# Mutating an antibody Fv against an Sm ribonucleo-like protein

The target is an Sm ribonucleo-like protein from Acidobacteriota: MPEAIVPPKPGGKGGTRAPEQTFEETRYLRQLIENQTPVRVRLSNNEEVVGVVEYYDTSFIRITRDGAPNLFIFKHDIKYLIEDGS

The starting Fv, with heavy (HC) and light (LC) chains each numbered sequentially: VH: EVQLLESGGGLVQPGGSLRLSCAASGFTDNDYRDSWVRQAPGKGLEWVSSIFLRLGSIYYADSVKGRFTISRDNSKNTLYLQMNSLRAEDTAVYYCARDYRSGGSAYQLEQVWGQGTTVTVSS VL: QAVLTQPASLSASPGASASLTCTLRSGISVGKGFIYWYQQKPGSPPQYLLRYHSDSFKQQGSGVPSRFSGSKDASANAGILLISGLQSEDEADYYCMIYHNNKQVFGGGTKLTVL

Backbone model:
Amino acid sequence: MPEAIVPPKPGGKGGTRAPEQTFEETRYLRQLIENQTPVRVRLSNNEEVVGVVEYYDTSFIRITRDGAPNLFIFKHDIKYLIEDGS
Amino acid sequence: EVQLLESGGGLVQPGGSLRLSCAASGFTDNDYRDSWVRQAPGKGLEWVSSIFLRLGSIYYADSVKGRFTISRDNSKNTLYLQMNSLRAEDTAVYYCARDYRSGGSAYQLEQVWGQGTTVTVSS
Amino acid sequence: QAVLTQPASLSASPGASASLTCTLRSGISVGKGFIYWYQQKPGSPPQYLLRYHSDSFKQQGSGVPSRFSGSKDASANAGILLISGLQSEDEADYYCMIYHNNKQVFGGGTKLTVL
């Protein structure tokens, strides 16, 4: 079962290090979908997309927009995602 | 034309069990959120449980957790609510409701409700 | 404390407007998500009317007249359903709903009387 969370950068061998995956990305994305939480997504080119996450896989998220075409947004092009509160 | 139709309601004694069914027809999308929502006589709406088809997640209201089980048989397009250990306060009309998507490329959220089935829990 | 609070009843005249409020509990911001609105007439199931997050992010249910609209009053931490041009057929119970912690939470409902 693929996890949608971006893996941590590799650490060194031995000692204590962060887990390879925390699964927090998957948990968070599921919460956004299930609650239909509006989000703002800042892309790497500094453009902004506003919508609702509908589903995801390892490489992208699907954003539904009101009255506009839905988007596939590749995760590597996301600078940050925030919940759209005002 | 999309439709949801509940069945399985009836009169049952406290401590008894019932299984409600919700038959779905006319839907073309297979990514749904299905819910049971109940309404006691003269009262407001109370969410009971939801199941997310794609995600597989299931949630229950605290008032029914451990006693009720939501499930789906996708081959029959049917949603179920197994109700055990029934109490007088479970007396209500039980609605099934579906969140689904329509609208081609613009893909819009729609919601449809069934007509309800009545559960009466009485000595 | 109730998550959503609605007045139990409201009266308004035909042709006037009604403003139905849905107040969120302290600690849950109205600005964060959609407020969903439903109409229920006696003997019938609820019907979805609309959802409102912001003027740029809202959706009217299919077949719902444009005289129904949503808004928010941030200072009151409340969602608002505005019904303009009231008709006798608008007499019904009205419920608000939000998703909260992956669950649906309904308000207690407002009975609208059109006199």
């Amino acid at each position: 079962m693929p996890e949608a969370i971006v893996p941590p950068k590799p650490g060194g061998k031995g000692g204590t290090r962060a887990p390879e995956q925390t699964f927090e990305e998957t948990r968070y994305l599921r919460q956004l979908i299930e609650n239909q939480t509006p989000v703002r997504v800042r892309l790497s080119n500094n453009e902004e997309v506003v919508g609702v996450v509908e589903y995801y896989d390892t490489s992208f998220i699907r954003i539904t927009r009101d009255g506009a075409p839905n988007l596939f947004i590749f995760k590597h092009d996301i600078k940050y995602l925030i919940e759209d509160g005002s | 034309e999309v439709q949801l139709l509940e069945s399985g309601g009836g009169l049952v004694q406290p401590g008894g069990s019932l299984r409600l069914s919700c038959a779905a027809s006319g839907f073309t999308d297979n990514d749904y959120r299905d819910s049971w929502v109940r309404q006691a006589p003269g009262k407001g709406l109370e969410w009971v449980s939801s199941i997310f088809l794609r995600l597989g997640s299931i949630y229950y209201a605290d008032s029914v957790k451990g006693r009720f089980t939501i499930s789906r048989d996708n081959s029959k397009n049917t949603l179920y609510l197994q109700m055990n250990s029934l109490r007088a306060e479970d007396t209500a009309v039980y609605y099934c409701a579906r969140d689904y998507r329509s609208g081609g490329s613009a893909y819009q959220l729609e919601q449809v409700w069934g007509q309800g089935t009545t559960v009466t829990v009485s000595s | 404390q109730a998550v959503l609070t609605q007045p139990a009843s409201l009266s308004a005249s035909p042709g006037a407007s009604a403003s139905l409020t849905c107040t969120l509990r302290s600690g849950i911001s109205v600005g964060k998500g959609f407020i969903y609105w439903y109409q229920q007439k006696p003997g019938s199931p609820p019907q979805y009317l609309l959802r409102y997050h912001s003027d740029s992010f809202k959706q009217q249910g299919s077949g719902v007249p444009s005289r129904f609209s949503g808004s928010k009053d941030a200072s009151a931490n409340a969602g608002i359903l505005l019904i303009s041009g009231l008709q006798s057929e608008d007499e019904a119970d009205y419920y608000c709903m939000i998703y909260h912690n992956n669950k649906q939470v309904f308000g207690g409902g407002t009975k609208l009387t059109v006199l």

All structures and binding outcomes here are computed predictions, untested by experiment.

## Step 1: HC S105A

Q: HC S105 sits in CDR-H3, its contacts unknown because the starting design has no reliable pose. What does alanine do?

A: Predicted affinity rises, making this variant the incumbent, the best design so far. HC A105 hydrogen-bonds through its backbone to target N70. Losing the hydroxyl may help indirectly, by letting the loop settle.

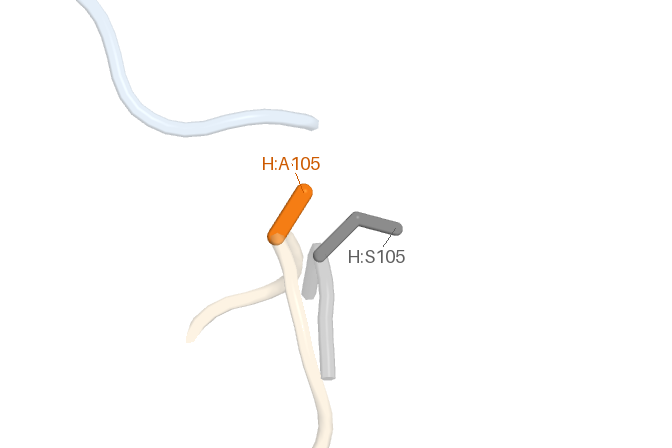
HC S105A, with the old side chain gray and the new orange; target residues, blue elsewhere, are too distant to appear. These views use one predicted model apiece and draw its polar contacts as dashes; only those that persist from model to model count as bonds in the text.

## Step 2: LC F57K

Q: In CDR-L2, LC F57 rests against target P38, G51, V52, R65 and D66. How does lysine fare?

A: Predicted affinity falls sharply, and no reliable pose remains. This partly nonpolar patch probably prefers a hydrophobic partner.

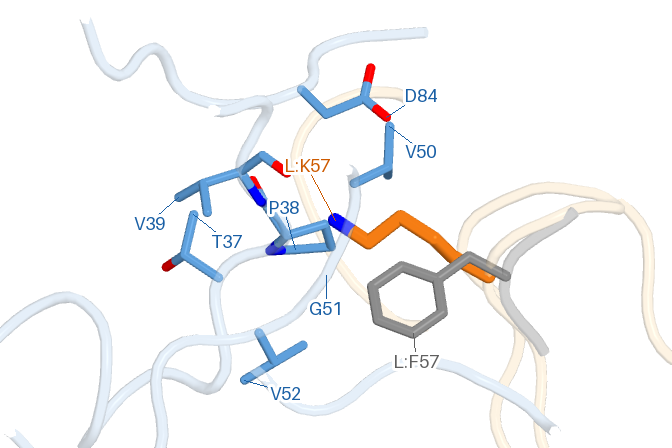
LC F57K, overlaid on the earlier pose near target P38, G51 and V52.

## Step 3: HC S57H

Q: HC S57 in CDR-H2 hydrogen-bonds to target R30 and E34. What happens with histidine?

A: The mutation is predicted to be strongly deleterious, leaving the docking uncertain. A ring may not fit where the small hydroxyl does.

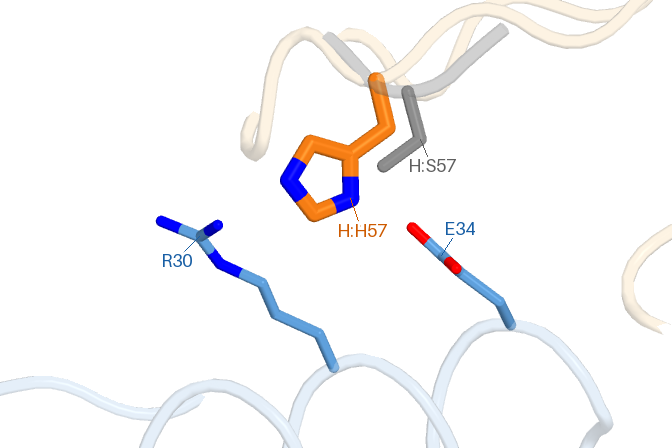
HC S57H beside target R30 and E34.

## Step 4: HC S57K and HC Y107H

Q: What if lysine replaces that serine, bonded to target R30 and E34, while histidine replaces HC Y107, which touches target T64 from CDR-H3?

A: Predicted affinity falls steeply, with no dependable pose. Crowding at HC 57 would fit step 3, though either mutation could contribute.

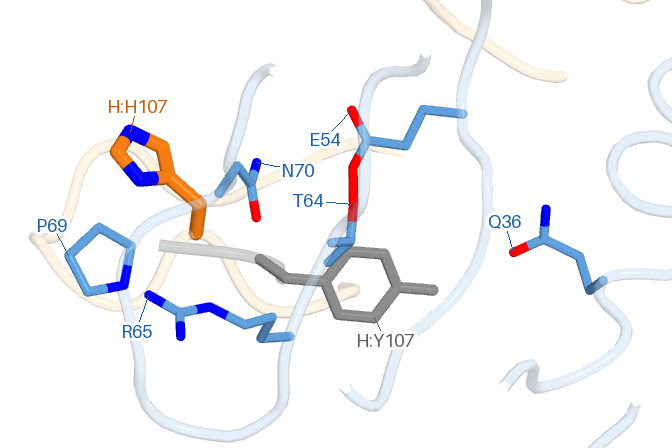
HC Y107H near target T64, R65 and N70.

## Step 5: LC R51L

Q: Framework residue LC R51 hydrogen-bonds to target Q36. Can leucine stand in?

A: A large fall in affinity is predicted, and the pose becomes unreliable. The likely reason is that leucine's side chain cannot donate that bond.

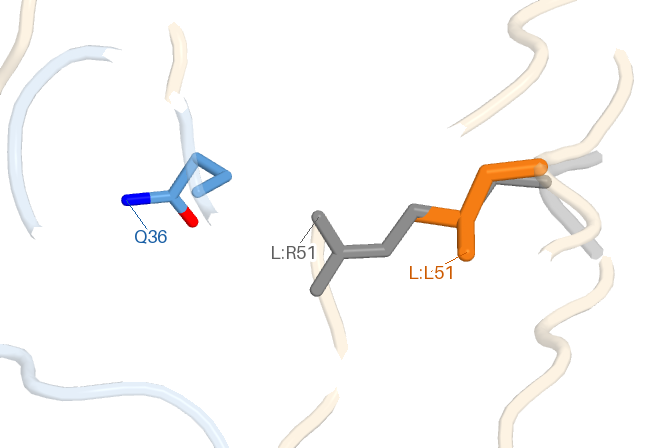
LC R51L beside target Q36.

## Step 6: LC N102L

Q: LC N102 in CDR-L3 hydrogen-bonds to target E34 and, through its backbone, to target N35. What does leucine do here?

A: It is predicted to be highly deleterious. No clear binding mode emerges, perhaps because a nonpolar group now faces the target's carboxylate.

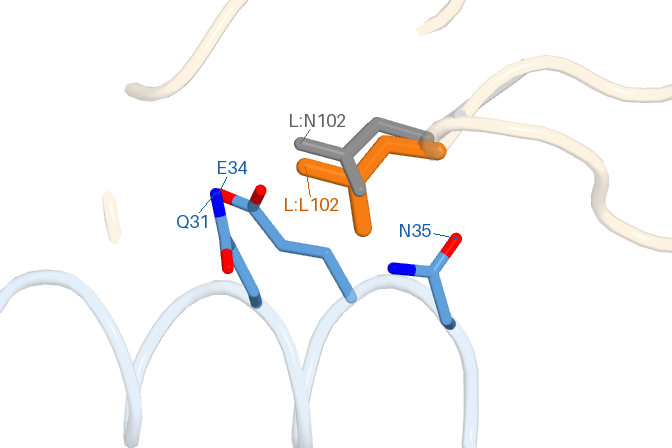
LC N102L, overlaid on the earlier pose near target Q31, E34 and N35.

## Step 7: HC L55Q and LC H53E

Q: HC L55 in CDR-H2 lies against target R30, I33 and E34, its backbone bonded to R30. LC H53 in CDR-L2 touches target P38 and D84, bonding to the latter's backbone. How do glutamine and glutamate compare?

A: Predicted affinity falls far below the incumbent's, and the pose is unresolved. Lost hydrophobic contact, repulsion from target D84, or both could be responsible.

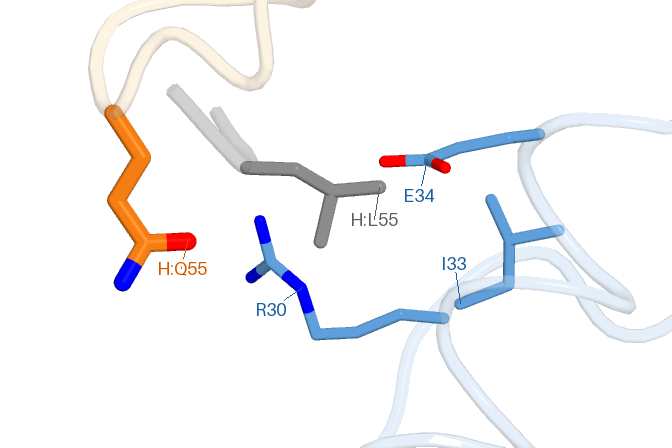
HC L55Q, overlaid on the earlier pose near target R30, I33 and E34.

## Step 8: LC Y99F

Q: LC Y99 in CDR-L3 leans on target N35. What follows from removing its hydroxyl?

A: The change is predicted to be deleterious, with no trustworthy pose. The hydroxyl may suit these polar surroundings, although it shows no hydrogen bond to the target.

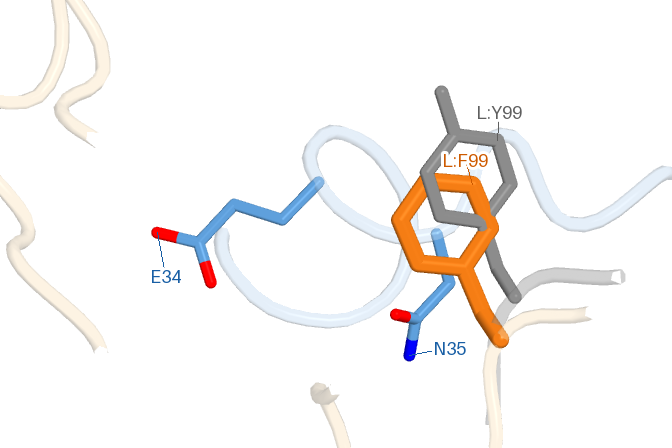
LC Y99F beside target E34 and N35.

## Step 9: HC L55N and LC Y36H

Q: HC L55 covers target R30, I33 and E34, while LC Y36 in CDR-L1 grazes target Q36. What about asparagine and histidine?

A: Predicted affinity falls, and placement is uncertain. As in step 7, a polar amide may suit the target helix poorly, but neither step isolates HC 55.

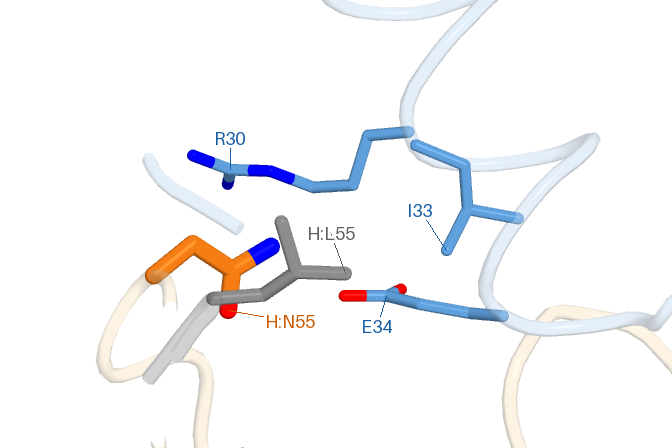
HC L55N beside target R30, I33 and E34.

## Step 10: HC Y107N and LC G31R

Q: HC Y107 touches target T64, and LC G31 in CDR-L1 brushes target D84, G85 and S86. What if the first shrinks and the second grows?

A: The pair is predicted to be neutral, so the incumbent stays. HC N107 meets target N70, LC R31 still skims the same residues, and LC F57 adds target V50. The tyrosine ring appears dispensable.

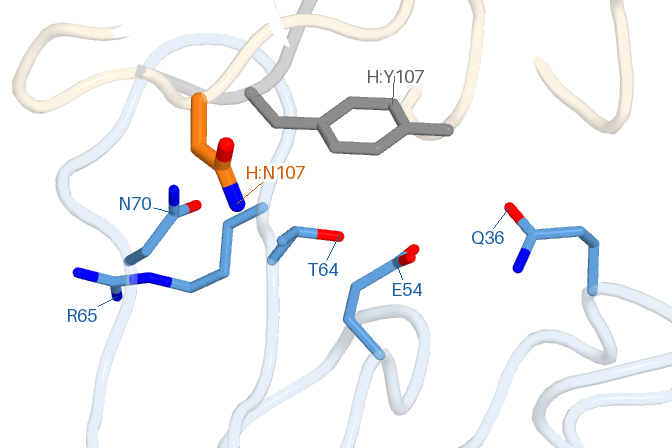
HC Y107N near target T64 and N70.

## Step 11: LC G31R

Q: LC G31 only brushes the target's tail, D84 to S86. What does arginine do alone?

A: Predicted affinity holds about level, and the mutation is not kept. Arginine lightly touches target D84 and G85 without a salt bridge, suggesting room but little to grip.

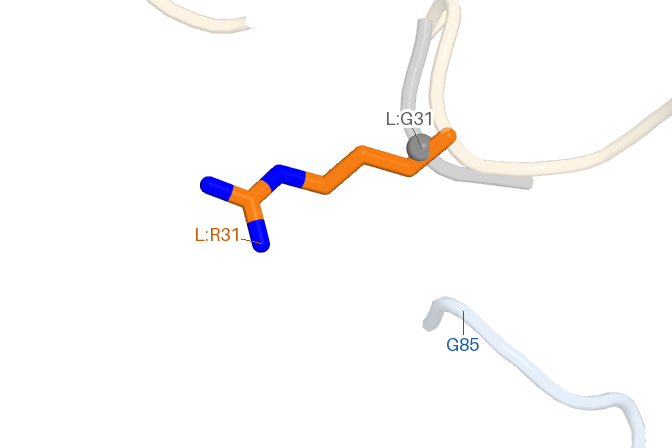
LC G31R beside target G85.

## Step 12: HC N30D and LC S54D

Q: Neither HC N30 in CDR-H1 nor LC S54 in CDR-L2 consistently touches the target. What happens when both become aspartate?

A: Predicted affinity rises sharply, and both join the incumbent. HC D30 still lacks a lasting contact, while LC D54 sits near the like charge of target D84. HC Y107 gains target N70, LC H53 trades packing against target D84 for a new hydrogen bond to it, and LC F57 loses target P38. These shifts do not readily explain the gain, and neither mutation can be credited alone.

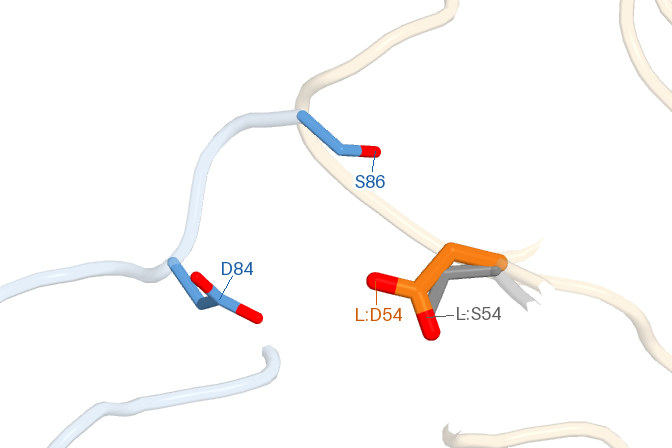
LC S54D near target D84 and S86.

## Step 13: HC R54L

Q: HC R54 in CDR-H2 lies against target Y55. Does leucine suit that ring?

A: The swap is predicted to be severely deleterious, leaving no credible pose. Arginine may offer reach or a cation–π interaction that leucine lacks.

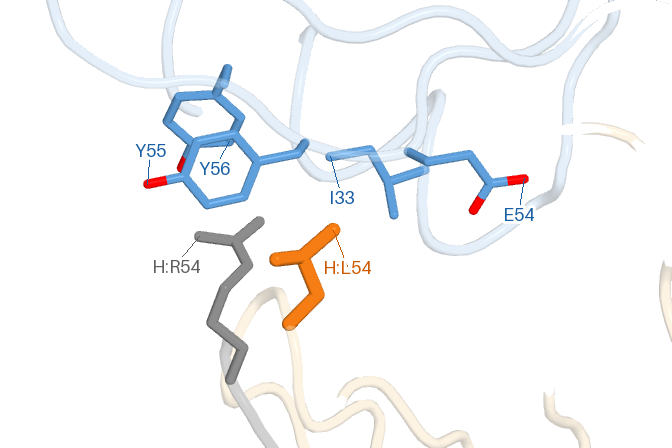
HC R54L, overlaid on the earlier pose near target E54, Y55 and Y56.

## Step 14: HC F52L and LC Y99W

Q: HC F52 in CDR-H2 contacts target E34, and LC Y99 now touches target N35 and Q36. How do leucine and tryptophan fare?

A: Together they bring a steep fall in predicted affinity and an uncertain pose. Leucine might leave a gap, or tryptophan might crowd the target.

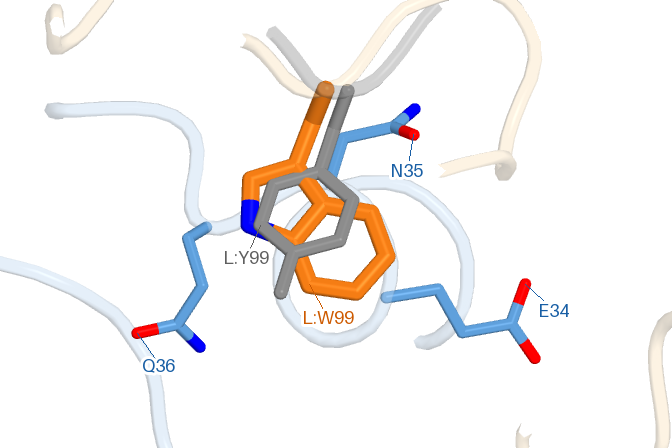
LC Y99W beside target E34, N35 and Q36.

## Step 15: HC R101Y

Q: HC R101 in CDR-H3 forms a salt bridge with target E54. What does tyrosine do?

A: Predicted affinity falls heavily, and the Fv cannot be placed reliably. Losing the charge pair is the likely cause.

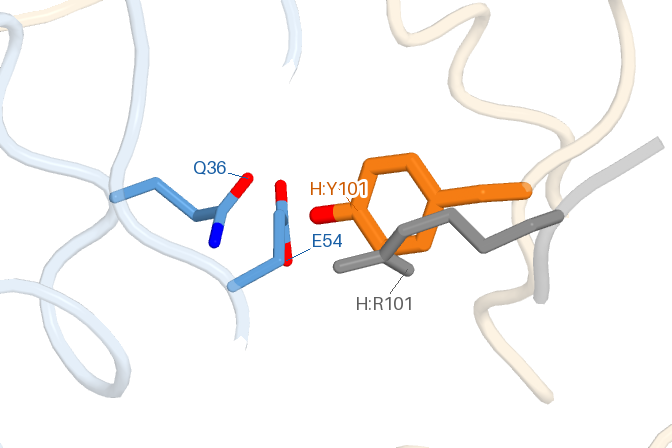
HC R101Y, overlaid on the earlier pose near target Q36 and E54.

## Step 16: HC R54F and LC N102T

Q: HC R54 touches target Y55, and LC N102 bonds to target E34 and N35. What about phenylalanine and threonine?

A: This pair is predicted to be strongly deleterious, with no settled pose. Phenylalanine lacks arginine's charge and threonine lacks asparagine's reach; either could matter.

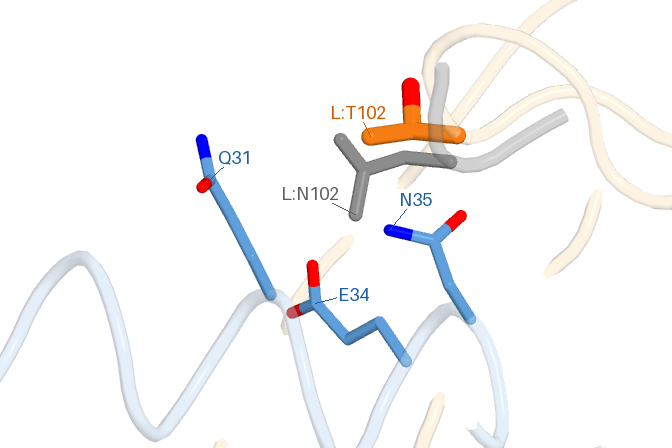
LC N102T, overlaid on the earlier pose near target Q31, E34 and N35.

## Step 17: LC F57L

Q: LC F57 now rests on target G51, V52, R65 and D66. How does leucine compare?

A: It is predicted to be beneficial and enters the incumbent. LC L57 regains target P38, gives up V52 and keeps the rest. Target D66 gains a salt bridge with LC R51 and contact with LC Q59, while losing its bond to the LC K58 backbone. A smaller hydrophobic side chain may let its neighbors settle closer.

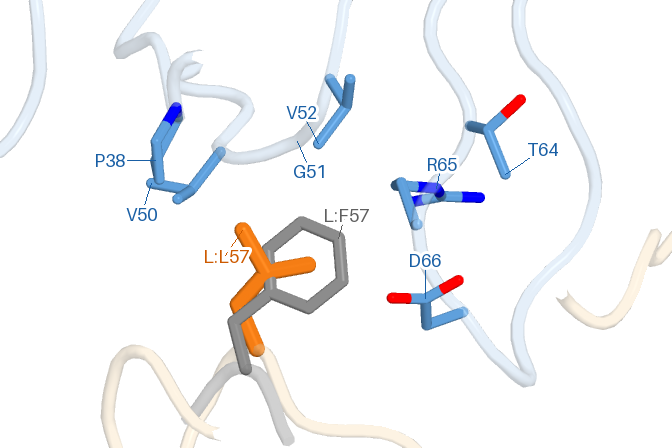
LC F57L near target P38, G51, R65 and D66.

## The final design: HC N30D, HC S105A, LC S54D and LC F57L

The best design overall, with predicted affinity far above the start: VH: EVQLLESGGGLVQPGGSLRLSCAASGFTDDDYRDSWVRQAPGKGLEWVSSIFLRLGSIYYADSVKGRFTISRDNSKNTLYLQMNSLRAEDTAVYYCARDYRSGGAAYQLEQVWGQGTTVTVSS VL: QAVLTQPASLSASPGASASLTCTLRSGISVGKGFIYWYQQKPGSPPQYLLRYHDDSLKQQGSGVPSRFSGSKDASANAGILLISGLQSEDEADYYCMIYHNNKQVFGGGTKLTVL

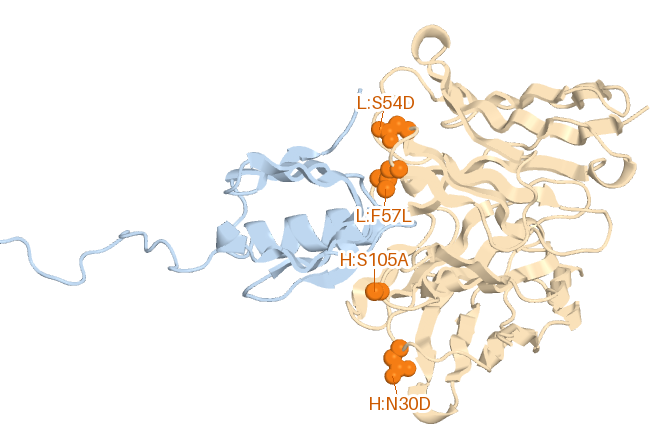
The final complex, with the target pale blue, the binder pale orange and the mutated side chains as orange spheres.

## What this target wants

The predictions favor a close, partly polar fit around target R30 to Q36. Target E34 is the hub, hydrogen-bonding with HC R33, HC S57, HC Y59 and LC N102. Small, polar serine is preferred at HC 57, asparagine at LC 102 and tyrosine at LC 99. Hydrophobic HC F52 and HC L55 also look worth keeping, though each changes only alongside another mutation.

Arginines are favored at HC 54 against target Y55, at HC 101 against target E54, and at LC 51 against target Q36 and D66. LC 57 does best hydrophobic, with leucine ahead of phenylalanine. Alanine is preferred to serine at HC 105, whose backbone meets target N70. The aspartates at HC 30 and LC 54 are favored as a pair for unclear reasons, while HC 107 and LC 31 tolerate some change.

The predictions argue against bulk at HC 57, lysine at LC 57, and uncharged replacements for the arginines at HC 54, HC 101 and LC 51.